# Design review: a nanobody against an Actinomycetota antibiotic biosynthesis monooxygenase

The target is antibiotic biosynthesis monooxygenase from an Actinomycetota bacterium.

Target sequence: MIVEHALFTIRAGSEADFEAAFEQARLVIATSQGFGSLNLSRCIETPEQYLLLVEWDTLEDHTVGFRESELFVEWRRILSPYFDSLPEVTHFTPLTRS

Starting nanobody, numbered sequentially along the chain: QVQLVESGGGLVQAGGSLRLSCAASGFLNSDSVHRWYRQAPGKEREWVAAIQWEDGQTYYADSVKGRFTISRDNAKNTVYLQMNSLKPEDTAVYYCNVIGFIDRTSVYNYWGQGTQVTVSA

Here is the predicted structure of the unmutated complex.
Amino acid sequence: MIVEHALFTIRAGSEADFEAAFEQARLVIATSQGFGSLNLSRCIETPEQYLLLVEWDTLEDHTVGFRESELFVEWRRILSPYFDSLPEVTHFTPLTRS
Amino acid sequence: QVQLVESGGGLVQAGGSLRLSCAASGFLNSDSVHRWYRQAPGKEREWVAAIQWEDGQTYYADSVKGRFTISRDNAKNTVYLQMNSLKPEDTAVYYCNVIGFIDRTSVYNYWGQGTQVTVSA
């Protein structure tokens, strides 16, 4: 299991619309092979930034399976209208579990 | 808690058909994705098909496209997998799964116990 770490920067004033659109987008990503869970959080200090954490069974489930799929095309179609810039994405191996 | 019960597995000849059912009990919201997985002996569990509960949008693994159909019955809280043109390589334990979203921070992920499908040559 790995964690995807995605930072979104949203166009000022579009935050509520982005959050509403995310309700659809999460169903799209949840369809994907190896999807486990997600959590979306809004940055307190910089309210136009959002942190998305996604648990995947494997790195390749995200970077190949999802990113190269028709699901990713739909994900971008739903969310990209709200982006101020391209999302910054990295991946982590969890060292502690709860 | 949510419980998932698969049924409809069995032995079938190659070229035959089976319909699997996954009945859900407990609370499920419309904001969920239902998935079928399968696991052959000595292999990793693989995804087969998925359906978004609310709008009915479906997705399939390449190995089953055109042969398998996932569907739902809202009134019965049940998801189906219609398997046609079965091949020996479709032999596996088939598991149903549901991912549900409570809010932005809470997700449930439930698995059934599985049903055996055996396709003879």
């Amino acid at each position: 299991m790995i964690v995807e770490h995605a930072l979104f920067t949203i166009r000022a004033g579009s935050e509520a619309d982005f959050e509403a659109a995310f309700e659809q987008a999460r169903l799209v990503i949840a369809t994907s092979q190896g999807f486990g869970s997600l959590n979306l959080s809004r940055c307190i200090e910089t309210p136009e930034q959002y942190l998305l954490l996604v648990e995947w069974d494997t790195l390749e489930d995200h970077t190949v399976g999802f990113r190269e799929s028709e699901l990713f095309v739909e994900w971008r179609r739903i969310l990209s209208p709200y982006f101020d810039s391209l999302p910054e994405v990295t991946h982590f191996t969890p060292l502690t579990r709860s | 808690q949510v419980q998932l019960v698969e049924s409809g597995g069995g032995l079938v000849q190659a070229g035959g058909s089976l319909r699997l059912s996954c009945a859900a009990s407990g609370f499920l919201n419309s904001d969920s994705v239902h998935r079928w997985y399968r696991q052959a002996p000595g292999k990793e569990r693989e995804w087969v098909a998925a359906i978004q509960w609310e709008d009915g949008q479906t997705y399939y693994a390449d190995s089953v496209k055109g042969r398998f159909t996932i569907s739902r019955d809202n009134a019965k809280n049940t998801v189906y997998l219609q398997m046609n043109s079965l091949k020996p390589e479709d032999t596996a334990v088939y598991y149903c799964n549901v991912i549900g979203f409570i809010d932005r921070t809470s997700v449930y992920n439930y698995w059934g116990q599985g049903t055996q499908v055996t396709v003879s040559a």

All structures and changes in binding described here come from computation, and none has been measured in the lab.

## Y59F and N109L

Combining Y59F in CDR2 with N109L in CDR3 is predicted to be deleterious. Binder Y59 originally packs against target T31 and L71, while binder N109 grazes target G36. Both substitutions remove a polar group, but the new design cannot be placed reliably, and their effects cannot be separated.

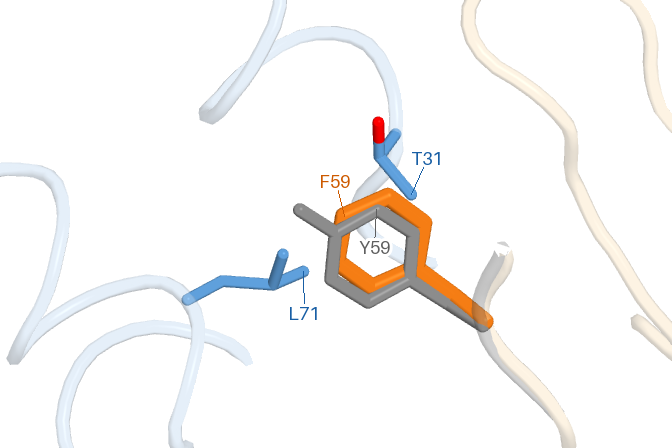
Y59F overlaid on the earlier pose near target T31 and L71, with the old side chain gray, the new one orange and target residues blue. Each close-up shows one of several predicted models, with close polar atoms joined by dashes; the text counts only contacts that most of the models share.

## F101Y

F101Y in CDR3 is predicted to bind worse. The phenylalanine lies against target R26, L27, A30 and L38, a largely nonpolar patch. With tyrosine, the binding mode becomes uncertain. The added hydroxyl may lack room or a hydrogen-bonding partner there.

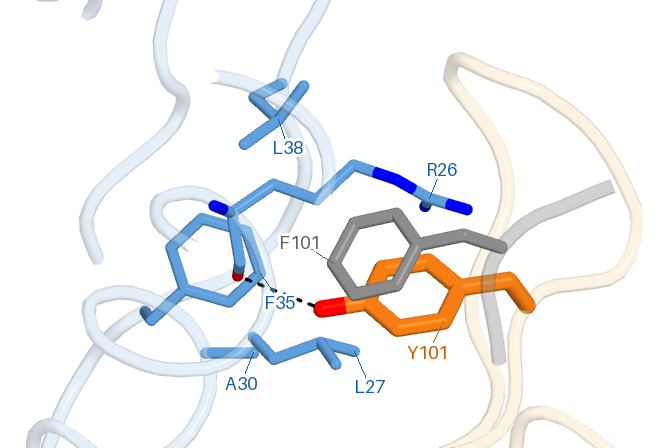
F101Y with target R26, L27, A30, F35 and L38.

## F101W and T105Y

The CDR3 pair F101W and T105Y gives a predicted loss. A bulkier ring replaces the phenylalanine, and another replaces the small threonine that rests on target N39. Crowding is plausible at either site, but no dependable complex emerges to show it.

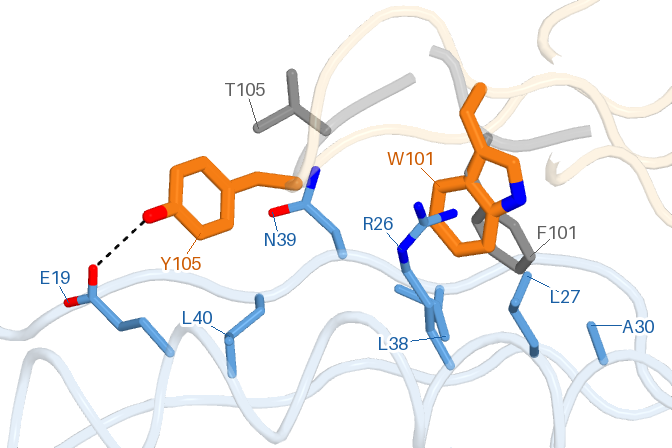
F101W and T105Y with target E19, R26, L27, A30, L38, N39 and L40.

## F101L and R104P

F101L with R104P, both in CDR3, is disfavored by the calculation. Leucine offers the nonpolar patch less surface, while proline removes the salt bridge from binder R104 to target E19 and restricts the loop's backbone. The pose is unresolved, and either substitution could be responsible.

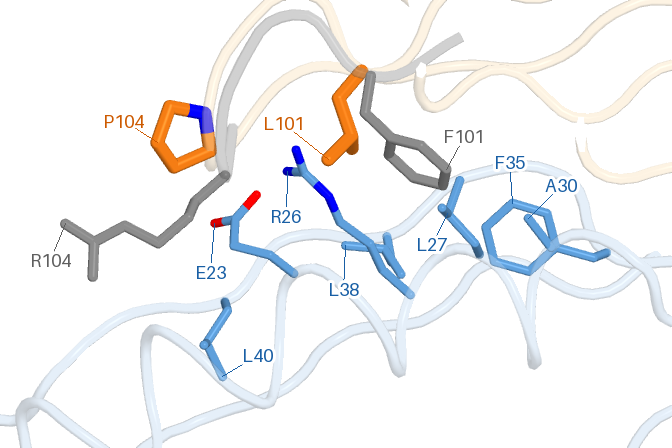
F101L and R104P overlaid on the earlier pose, with target E23, R26, L27, A30, F35, L38 and L40.

## D55S and R104L

D55S in CDR2 together with R104L in CDR3 is predicted to be beneficial. Binder position 55 has no consistent target contact before or after. At 104, the salt bridge to target E19 gives way to light contacts with target E23, R26, L38 and L40.

The salt bridge is evidently dispensable in this combination, perhaps because exposed charge pairs gain little over contact with water. Neither substitution is isolated, and both carry forward in the best design so far.

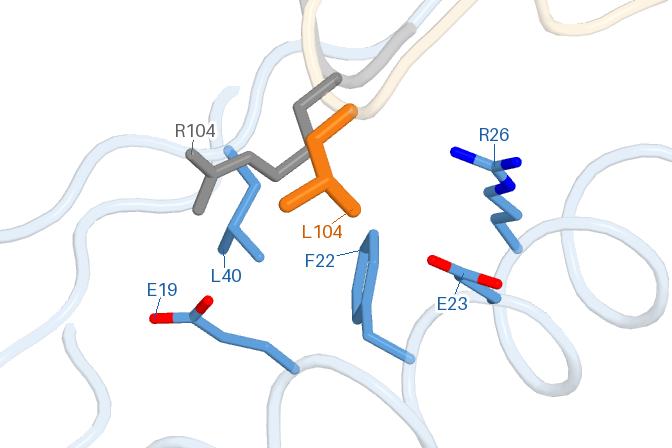
R104L with target E19, F22, E23, R26 and L40.

## F101R

F101R brings a large predicted loss. The ring that covers target L27, A30 and L38 becomes a flexible, charged chain, and the model no longer settles on a complex. Arginine probably suits this nonpolar surface poorly, especially beside the like charge of target R26.

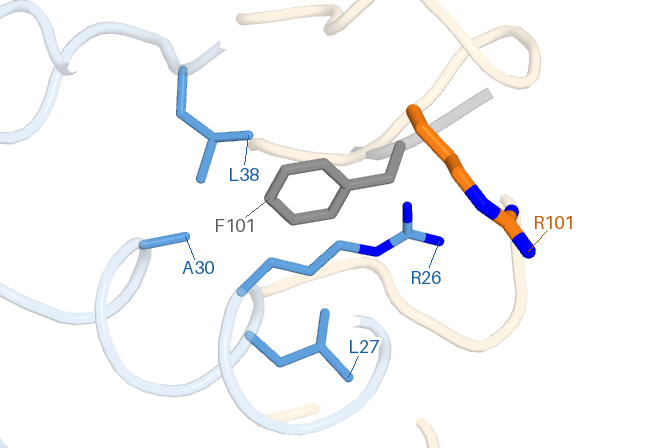
F101R overlaid on the earlier pose, with target R26, L27, A30 and L38.

## I99K

I99K in CDR3 is predicted to bind much worse. The isoleucine packs on target A30 and F35, whereas the lysine design has no trustworthy placement. A likely cost is putting a charge where a compact hydrophobic side chain fits.

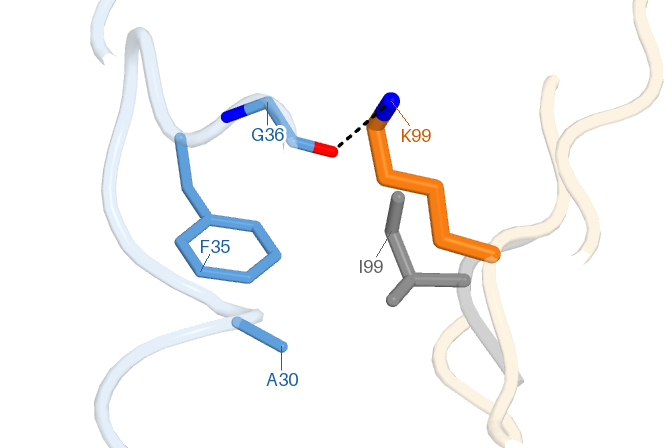
I99K with target A30, F35 and G36.

## Y59I

The calculation disfavors Y59I. Isoleucine still packs on target T31 and L71, but backbone hydrogen bonds disappear elsewhere: binder R35 to target S32, binder Y37 to target G34, and binder W47 to target T31. Tyrosine may help seat the nanobody so that these bonds can form, so keeping the local contact is not enough.

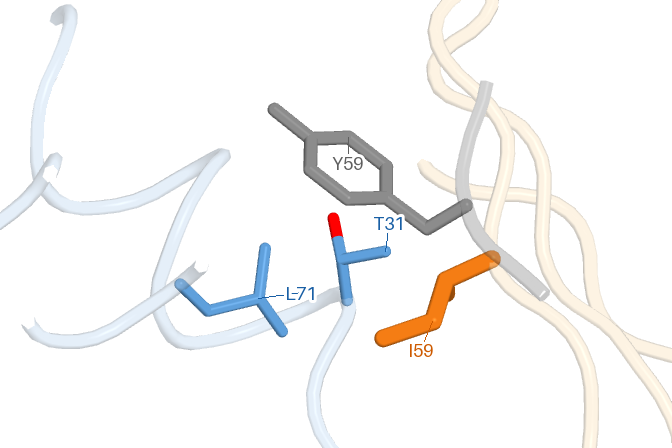
Y59I with target T31 and L71.

## I99Y

I99Y is predicted to be deleterious. Tyrosine keeps the packing on target A30 and F35, reaches target S37 and hydrogen-bonds to the backbone of target L38. However, binder R35, Y37 and W47 lose the same bonds as with Y59I. The larger side chain seems to gain its local contacts at the expense of the neighboring fit.

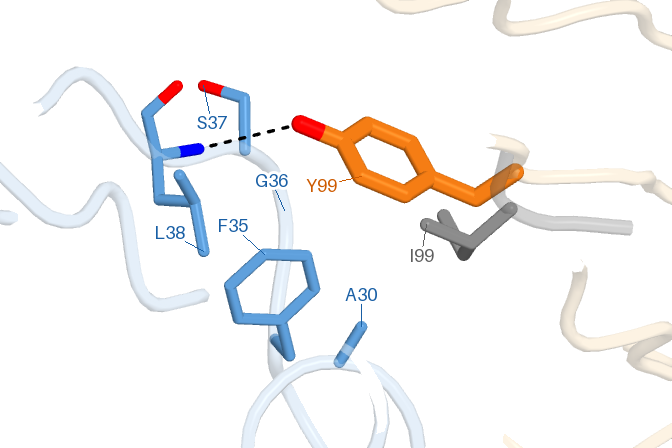
I99Y with target A30, F35, G36, S37 and L38.

## R35Y

R35Y in CDR1 is strongly disfavored by the calculation. In the best design so far, this arginine packs on target T31 and hydrogen-bonds to the backbone of target A30, S32 and F35, where a helix runs into a loop. Its guanidinium group can donate to several carbonyls at once. Tyrosine cannot, which may be why no convincing pose is found.

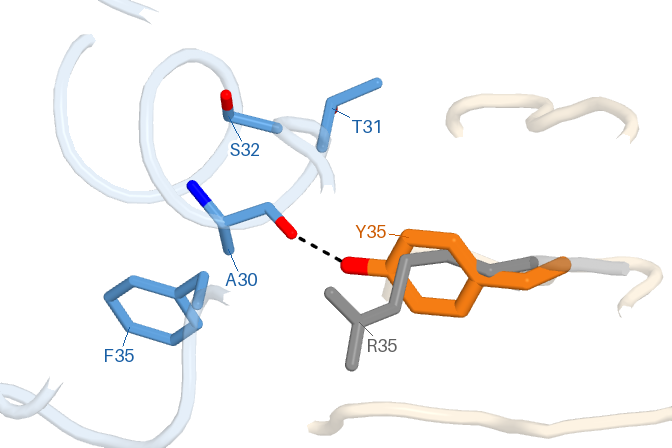
R35Y with target A30, T31, S32 and F35.

## R35T and L104R

Pairing R35T with L104R produces a predicted loss. Threonine only brushes target T31 and appears too short to reach the backbone that arginine binds. The restored binder R104 skims target N39 without recovering its salt bridge to target E19. The missing hydrogen bonds are a plausible cause, though both substitutions may contribute.

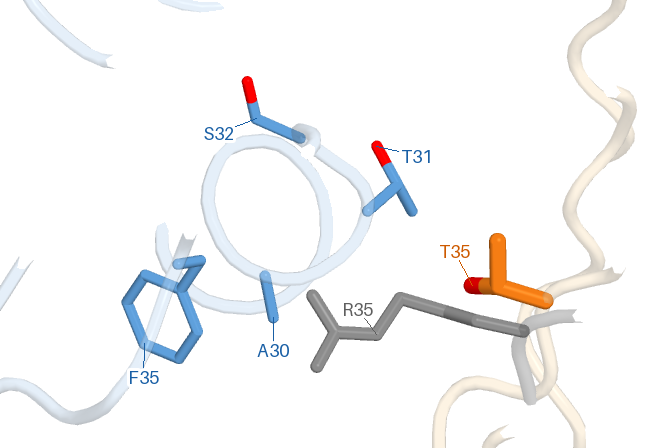
R35T with target A30, T31, S32 and F35.

## R35K and F101V

The design with R35K and F101V is predicted to bind far worse. Lysine keeps the charge but lacks arginine's broad array of donors, and valine is much smaller than the ring it replaces on the nonpolar patch. With both sites altered and the pose uncertain, this design cannot show whether lysine alone would serve.

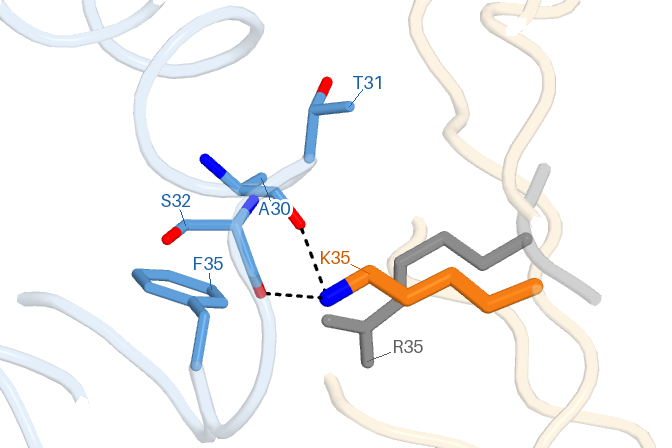
R35K with target A30, T31, S32 and F35.

## I99V and F101L

I99V with F101L is predicted to be strongly deleterious. Both original side chains pack on target A30, and both replacements are smaller while staying hydrophobic. The model finds no reliable arrangement. Underfilling the shared surface is a reasonable explanation, although the part played by valine is unknown.

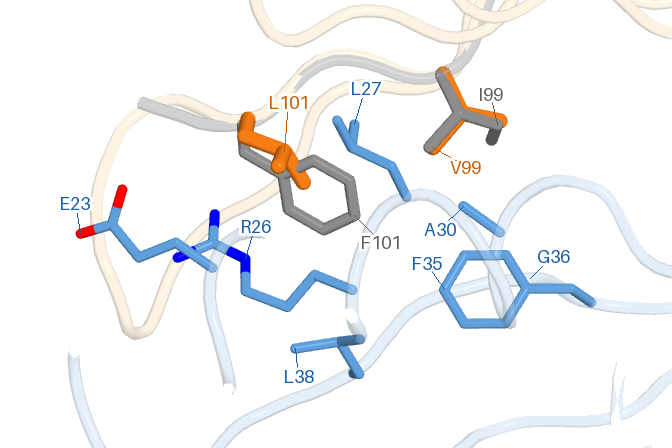
I99V and F101L with target E23, R26, L27, A30, F35, G36 and L38.

## V107T

V107T in CDR3 yields a predicted gain. Valine packs on target S37 and L38. Threonine, similar in shape, keeps the S37 contact and adds a hydrogen bond to the L38 backbone. Nearby, binder L104 now packs on target F22 and pairs backbone to backbone with target L40, while binder T105 forms a backbone hydrogen bond to target N39.

The hydroxyl appears to satisfy an exposed strand edge and help align CDR3 along it. V107T joins D55S and R104L in the best design so far.

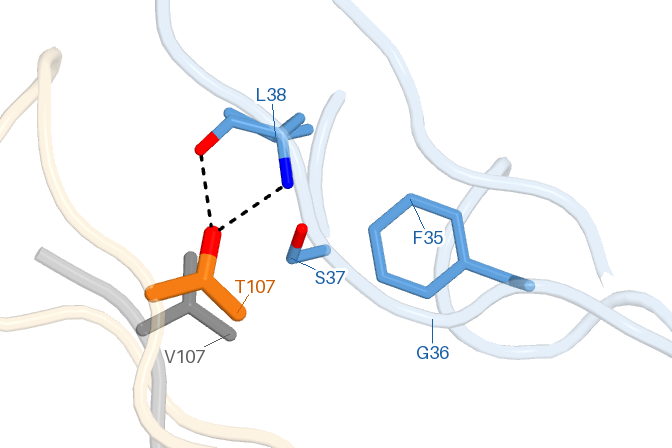
V107T with target F35, G36, S37 and L38.

## F101L and N109Q

The combination of F101L and N109Q is predicted to bind worse. Leucine keeps contact with target R26, L27 and A30 and gains a backbone hydrogen bond to R26, but no longer reaches target L38. Binder N109 hydrogen-bonds to the backbone of target G36, whereas the longer glutamine only grazes target F35 and G36.

Elsewhere, binder V33 loses target L27 and binder I99 loses target A30. Binder L104 gains packing on target E23, and binder D31 packs on target R26 but nears the like charge of E23. Either substitution could drive this rearrangement.

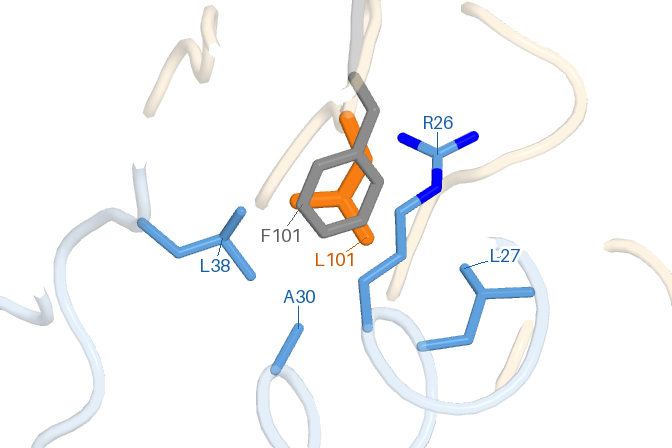
F101L with target R26, L27, A30 and L38.

## F101L

On its own, F101L causes a large predicted loss. Leucine again gains the backbone bond to target R26 and misses target L38. The packing lost by binder V33 and I99 recurs, as does the approach of binder D31 and L104 to target E23.

F101L is therefore enough to cause these shifts, suggesting that phenylalanine's shape supports its neighbors' contacts too. The contacts do not explain why the loss is smaller with N109Q present.

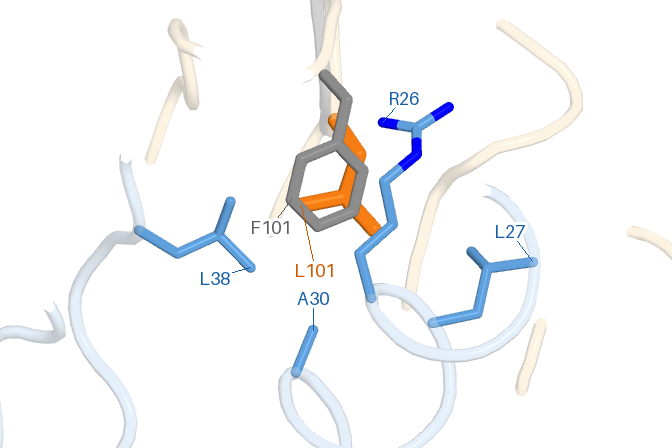
F101L alone, with target R26, L27, A30 and L38.

## D31N and G100M

D31N in CDR1 with G100M in CDR3 is favored by the calculation. Asparagine gives up the salt bridge to target R26 and only lightly touches target R26 and L27. Binder position 100 makes no lasting target contact as glycine or methionine. Elsewhere, binder R35 gains a hydrogen bond to the backbone of target A30 and binder F101 packs on target F35, while binder L104 leaves target F22.

Replacing glycine may stiffen the loop between I99 and F101, and removing a negative charge may help near target E23. Neither idea is tested separately, and both substitutions are kept.

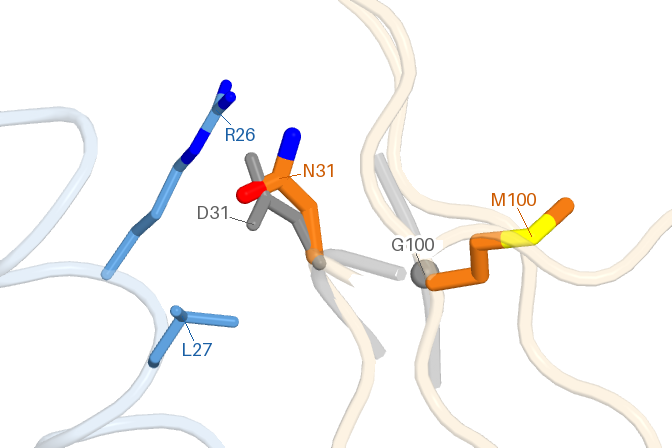
D31N and G100M with target R26 and L27.

## The final design

The best design overall carries D31N, D55S, G100M, R104L and V107T. It is predicted to bind much better than the starting nanobody, with a confidently modelled interface.

Final sequence: QVQLVESGGGLVQAGGSLRLSCAASGFLNSNSVHRWYRQAPGKEREWVAAIQWESGQTYYADSVKGRFTISRDNAKNTVYLQMNSLKPEDTAVYYCNVIMFIDLTSTYNYWGQGTQVTVSA

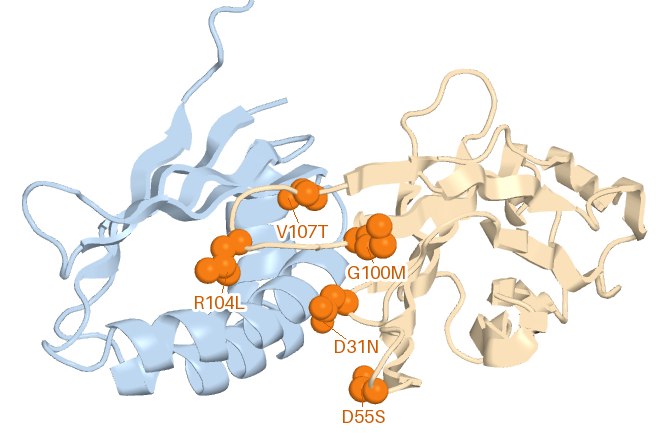
The whole final complex, with the target pale blue, the binder pale orange and side chains that differ from the start as orange spheres.

## What this target wants from a binder

The predictions favor closely fitted hydrophobic side chains on the patch formed by target L27, A30, F35 and L38. Binder F101 and I99 cover it, with V33 alongside. Every design that replaces F101 or I99 is disfavored, so avoid adding charge or changing size at either position.

They also favor hydrogen bonds to the target's exposed backbone. Keep arginine at binder 35 for target A30, S32 and F35, flanked by framework Y37 and W47, and keep tyrosine at binder 59 against target T31 and L71. Along the target strand from G36 to L40, a small polar threonine at binder 107 is preferred to valine. Binder N109 and the backbone of L104 and T105 complete that pairing.

The starting salt bridges to target E19 and R26 appear expendable, since each is lost in a favored pair of substitutions. The final model has one from framework R45 to target D57, but its value is untested. Above all, the predictions argue against substitutions that keep or add a local contact while disrupting the surrounding backbone hydrogen bonds.